Design review of a minibinder against the transcriptional repressor NrdR

The site on NrdR, a transcriptional repressor from Pseudomonadota, posed a problem of mixed chemistry. Its helices and loops presented aliphatic and aromatic side chains among many lysines and arginines, so a binder had to cover a greasy surface while accommodating the positive charge around it. All structures and binding outcomes here were computed, and none rests on a measured affinity.

Target sequence: MKCPFCSHLETQVIETRVFEDAASIRRRRQCAACSKRFTTYERSDVSFPAVVKKDGRRVEYGHDKLLASFKLALRKRPVSTGRIDSAIERIEEKLLNLGLREVPSSRIGELVMRELKKLDKVAYIRFASVYRSFEGIDDFRALVDEVRK

Starting binder, 68 residues: GEEGREDEDEEEIEIIEEFIELLREFIEDLREDQDFDFDDDEWAERVQRAYKLYEALKRELRRLRRRQ

The binder had two helices joined by a loop. On helix 1, its F19 lay against the target's I125, R126 and F140, and its F26 against L72, R126, F127 and V130. On helix 2, its L53 met the target's S129 and F134. Every substitution below was made in the binder, on the best design so far, and judged against that design.

The first step, F26→N with D37→S, was predicted to bind far worse. No reliable pose emerged, so the new contacts were unknown. Asparagine probably could not replace a large ring on the target's L72 and V130, although D37, which had touched the target's K65 and hydrogen-bonded to its backbone, may also have mattered.

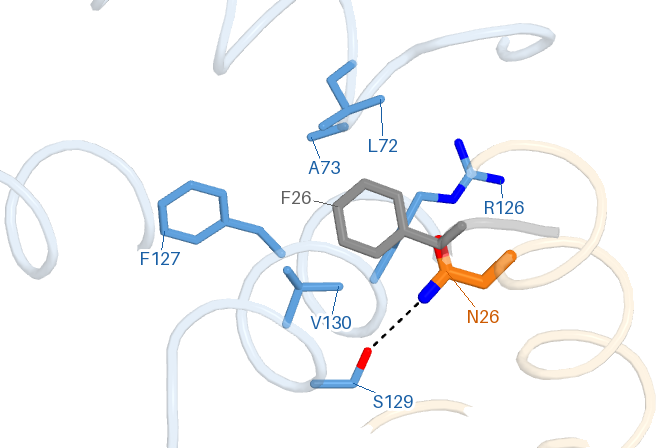
F26→N near the target's L72, R126, F127 and V130, with the old side chain gray, the new one orange and target residues blue. In every panel, a dashed line is a polar contact in that particular model; the text follows the consensus of the predictions, so the two can differ.

D29→Y with D41→K was expected to hurt, and also left the pose uncertain. Tyrosine could not keep D29's salt bridge to the target's R75. Any benefit from reversing the charge at 41, near the target's D55, was apparently too small to compensate.

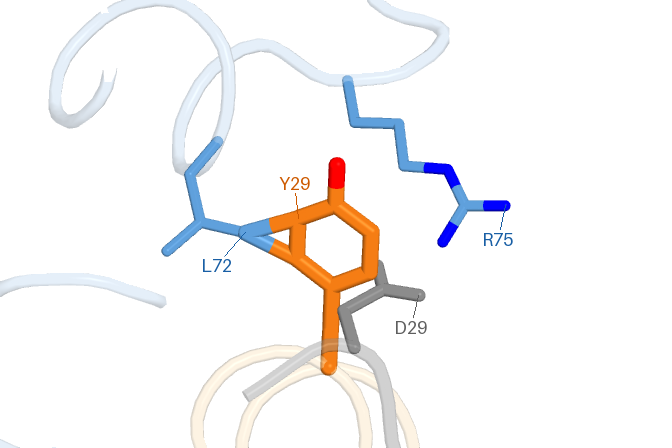
D29→Y beside the target's L72 and R75.

Combining E11→I, F38→L and D41→I gave a design predicted to bind worse, with no dependable placement. It removed the acid paired with the target's R148, the ring resting on its Y131, and the like charge near its D55. Their effects could not be separated.

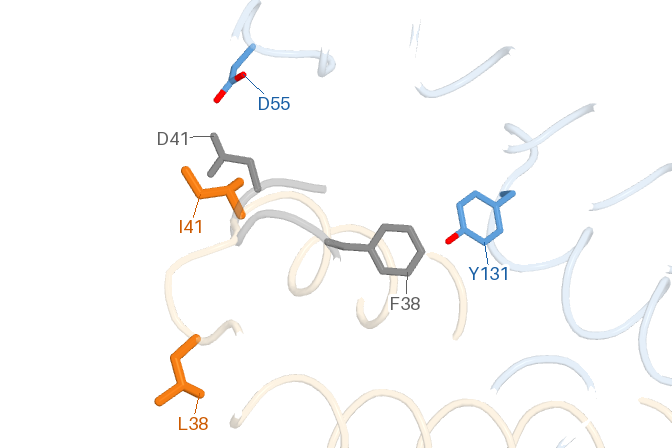
F38→L and D41→I, laid onto the earlier pose, with the target's D55 and Y131.

F36→L with A56→L was predicted to bind better and became the best design so far. Position 36 let go of the target's S69 and L72, while the longer side chain at 56 reached its G136. The pose shifted, giving the binder's A50 a backbone hydrogen bond to the target's S129 and moving D41 away from the target's D55. A better seating of helix 2 may explain the gain, but neither substitution was tested alone.

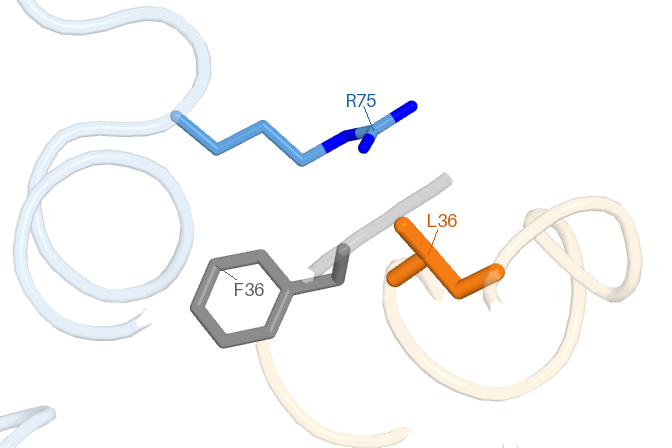
F36→L near the target's R75, with the old binder laid onto the new pose.

A50→V with L56→I left predicted binding about the same and was not kept. Isoleucine spread across the target's F134 through I137, and the binder's K52 gained bonds to the target's F134 backbone and E135. Valine touched the target's S129 and V130 but lost the backbone hydrogen bond, so the changes may have offset each other.

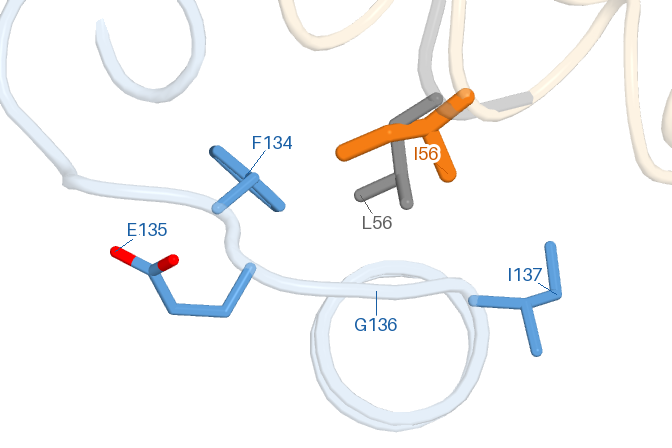
L56→I against the target's F134, E135, G136 and I137.

F19→Y with R46→N was expected to make little difference, and was set aside too. Tyrosine covered the target's I125, F140 and V144 as phenylalanine had, and asparagine still touched its V130. The added hydroxyl seemed tolerable.

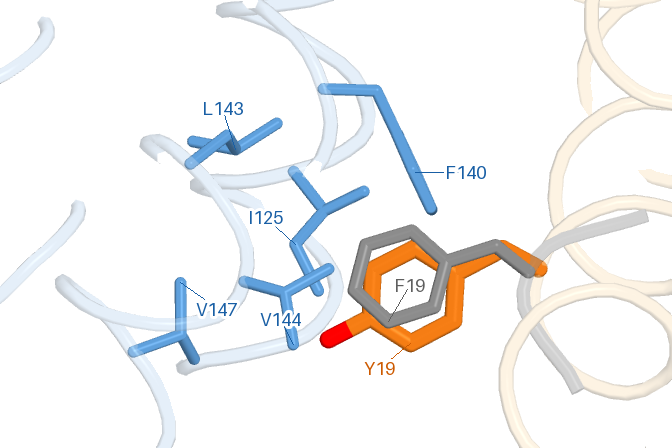
F19→Y among the target's I125, F140 and V144.

E11→I, F19→A and R46→L together were predicted to bind far worse, yielding no trustworthy pose. Alanine was probably too small to cover the target's I125 and F140. The design also gave up the salt bridge to the target's R148 and changed a side chain touching its V130, so the ring's loss was not the only suspect.

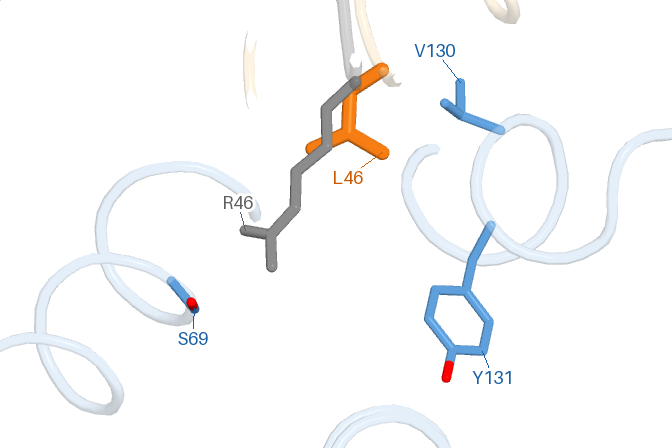
R46→L near the target's S69, V130 and Y131.

F26→R with E45→Q was expected to hurt badly, and the pose became unreliable. Arginine put positive charge where a ring had lain on the target's L72, R126 and V130, while glutamine removed the acid paired with its K54. Both changes plausibly suited this basic surface poorly.

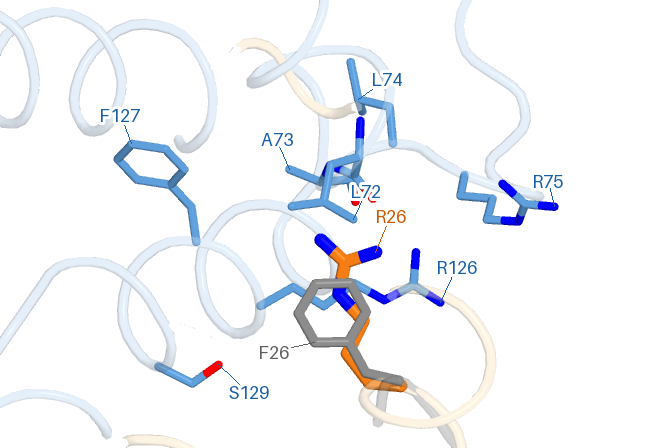
F26→R, laid onto the earlier pose, near the target's L72, R75 and R126.

The step combining F19→Y, F26→L and L57→M was also predicted to bind far worse, without a settled pose. Tyrosine at 19 had already been tolerated. That pointed toward the loss of the ring at 26, or toward the more flexible methionine replacing a leucine on the target's F140.

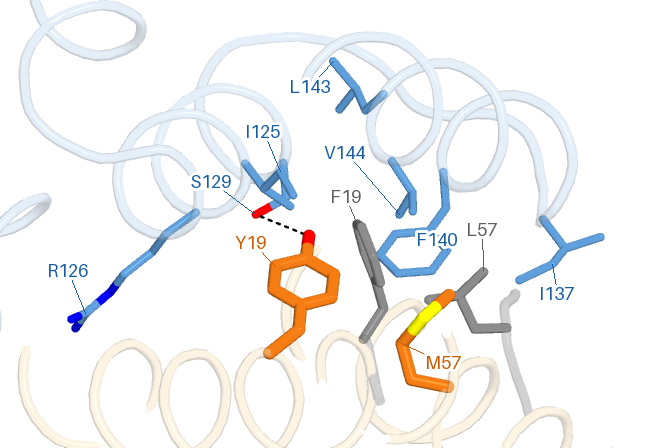
F19→Y and L57→M around the target's I125, I137 and F140.

F19→Y, L22→V and L56→I were expected to help, and all were carried forward. Tyrosine stayed on the target's I125 and F140, and the smaller valine still touched its V122. Isoleucine again lay along the target's F134 through I137, with the binder's K52 bonding to F134 and E135. This time A50 was retained, which may have let the broader loop contact pay off, although V22 could have contributed as well.

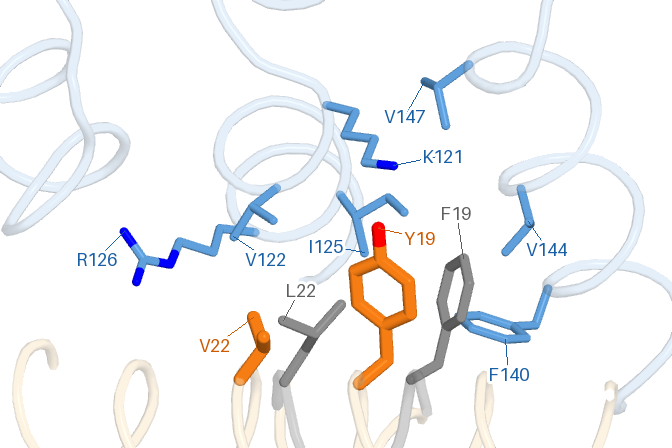
F19→Y and L22→V beside the target's V122, I125 and F140.

With D39→T, L57→F and R63→K, the binder was predicted to bind far worse and could not be placed reliably. D39 had made no steady contact, and lysine preserved the positive charge near the target's R141. Crowding by phenylalanine against the target's F140 was therefore a plausible, unproven cause.

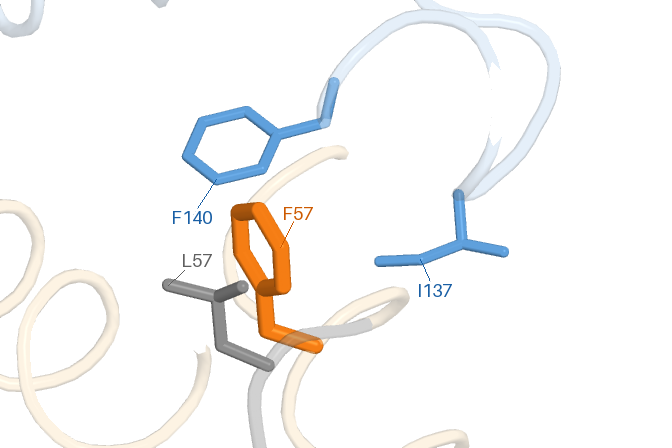
L57→F next to the target's I137 and F140.

F26→I with F38→Y was expected to hurt. Isoleucine still met the target's L72 and R126, and position 38 merely exchanged a glancing contact with its K65 for one with A68. The binder's D29 even gained a salt bridge to the target's R126. These contacts did not explain the decline, though a branched side chain may have fitted less well than a flat ring.

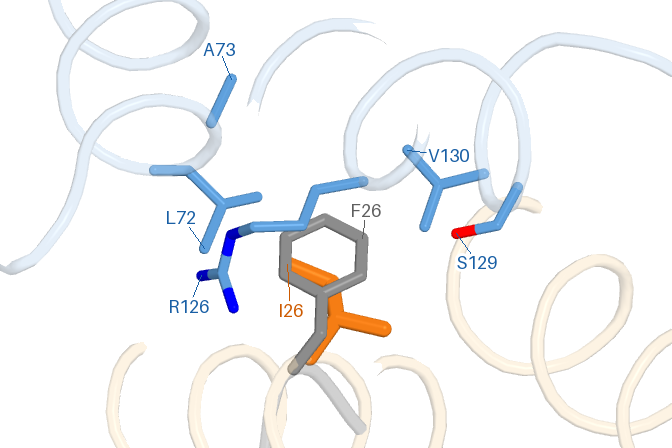
F26→I near the target's L72, R126 and V130.

F26→H, F38→E and E60→A were predicted to bind better, making a new best design so far. Histidine kept a ring against the target's L72 and R126. E38 made no steady contact, and A60 stayed on the target's I137 while giving up the salt bridge to its R141. New salt bridges joined the binder's E25 to the target's K76 and the binder's E42 to the target's R57. These may have helped, but no single substitution could be credited.

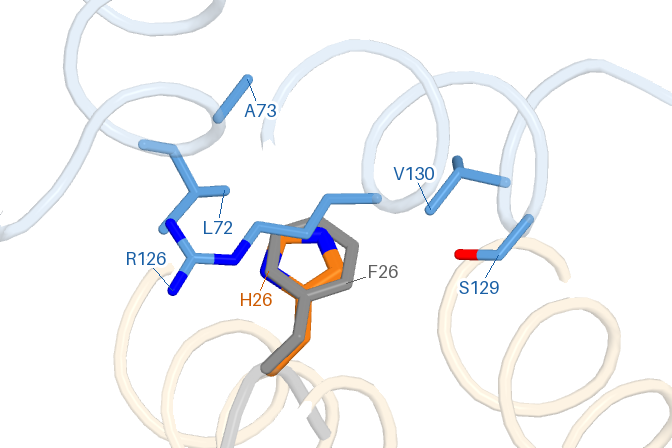
F26→H near the target's L72, R126 and V130.

E42→R, L53→I and A60→K were expected to hurt severely, and no convincing pose remained. Arginine replaced an acid paired with the target's K53 and R57, and lysine added positive charge near its R141. Repulsion was a likely cause, though isoleucine may also have disturbed leucine's fit on the target's S129, F134 and F140.

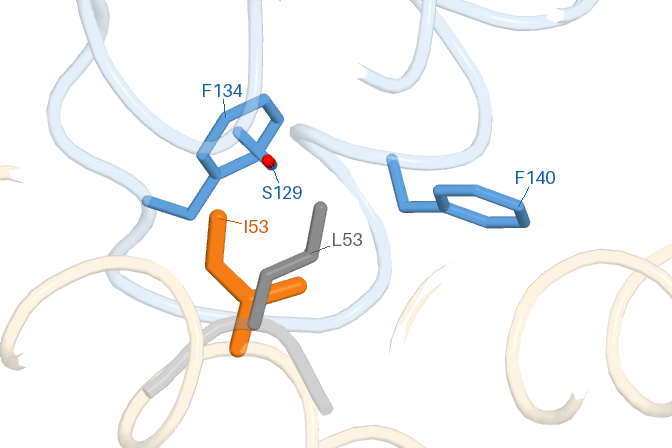
L53→I, laid onto the earlier pose, with the target's S129, F134 and F140.

Predicted binding was essentially unchanged by I16→F with A50→V, which were not adopted. Phenylalanine turned a light touch on the target's I137 and F140 into firmer packing. Valine again lost the backbone hydrogen bond to the target's S129, perhaps cancelling that benefit.

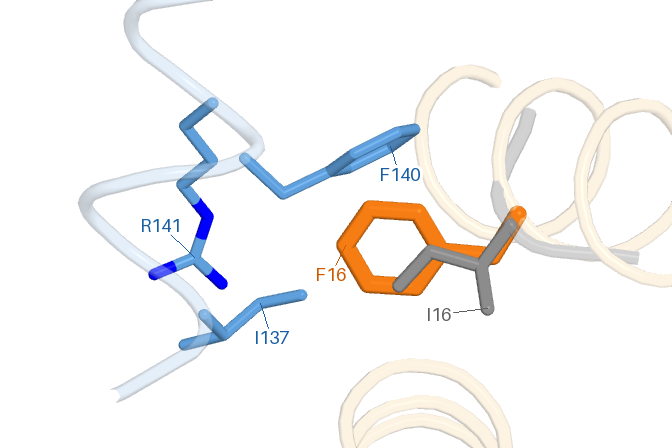
I16→F beside the target's I137, F140 and R141.

E25→K with A50→G was predicted to bind worse. Lysine broke the salt bridge to the target's K76, and glycine, a poor helix former, only grazed its S129 and V130. The binder's E42 also lost its bridge to the target's R57. Weaker charge pairing and a looser helix could both have contributed.

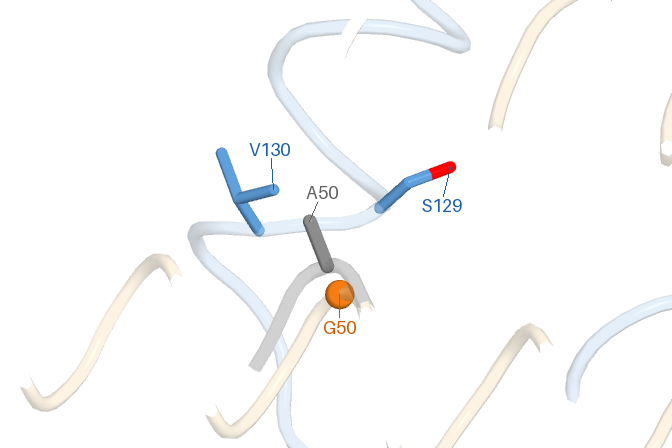
A50→G near the target's S129 and V130.

V22→P, R46→Y and A50→L together were predicted to bind far worse. Proline, which tends to disrupt helices, barely reached the target's V122. Tyrosine added contact with the target's L72, but leucine met its R126 in place of the bond to S129, and the binder's H26 and E25 lost their hold on the target's L72 and K76. The added bulk and a distorted helix may have displaced established contacts.

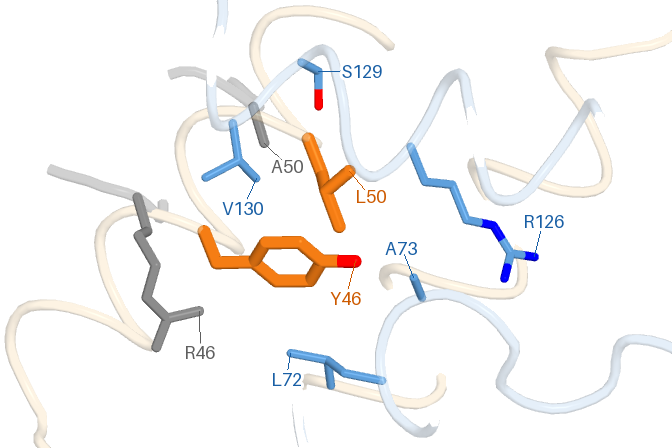
R46→Y and A50→L near the target's L72, R126, S129 and V130.

The best design overall carried F19→Y, L22→V, F26→H, F36→L, F38→E, A56→I and E60→A. It was predicted to bind far better than the starting binder, with a confidently modelled interface.

Final binder: GEEGREDEDEEEIEIIEEYIEVLREHIEDLREDQDLDEDDDEWAERVQRAYKLYEILKRALRRLRRRQ

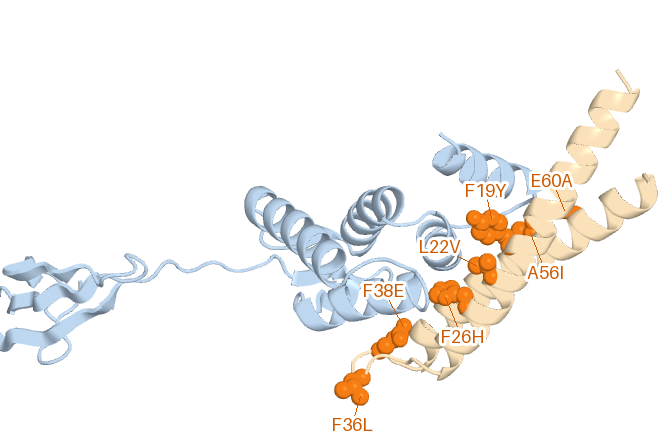
The final complex, with the target pale blue, the binder pale orange and side chains that differ from the start as orange spheres.

The predictions favored a mostly hydrophobic center bordered by acids, though this reading rested on substitutions made in groups. On helix 1, they favored phenylalanine or tyrosine at 19 over the target's I125 and F140, and a flat ring such as histidine or phenylalanine at 26 against its L72 and R126. On helix 2, they favored alanine at 50 beside the target's S129, leucines at 53 and 57 against its F140, and isoleucine at 56 along its F134 through I137 loop. Around that center, the binder's E11, E25, D29, E42 and E45 paired with the target's R148, K76, R75, K53 and R57, and K54, respectively, while the binder's K52 met the target's E135. The predictions argued against losing either ring, replacing those acids, putting proline in helix 1, using glycine or leucine at 50, and adding bulk at 57.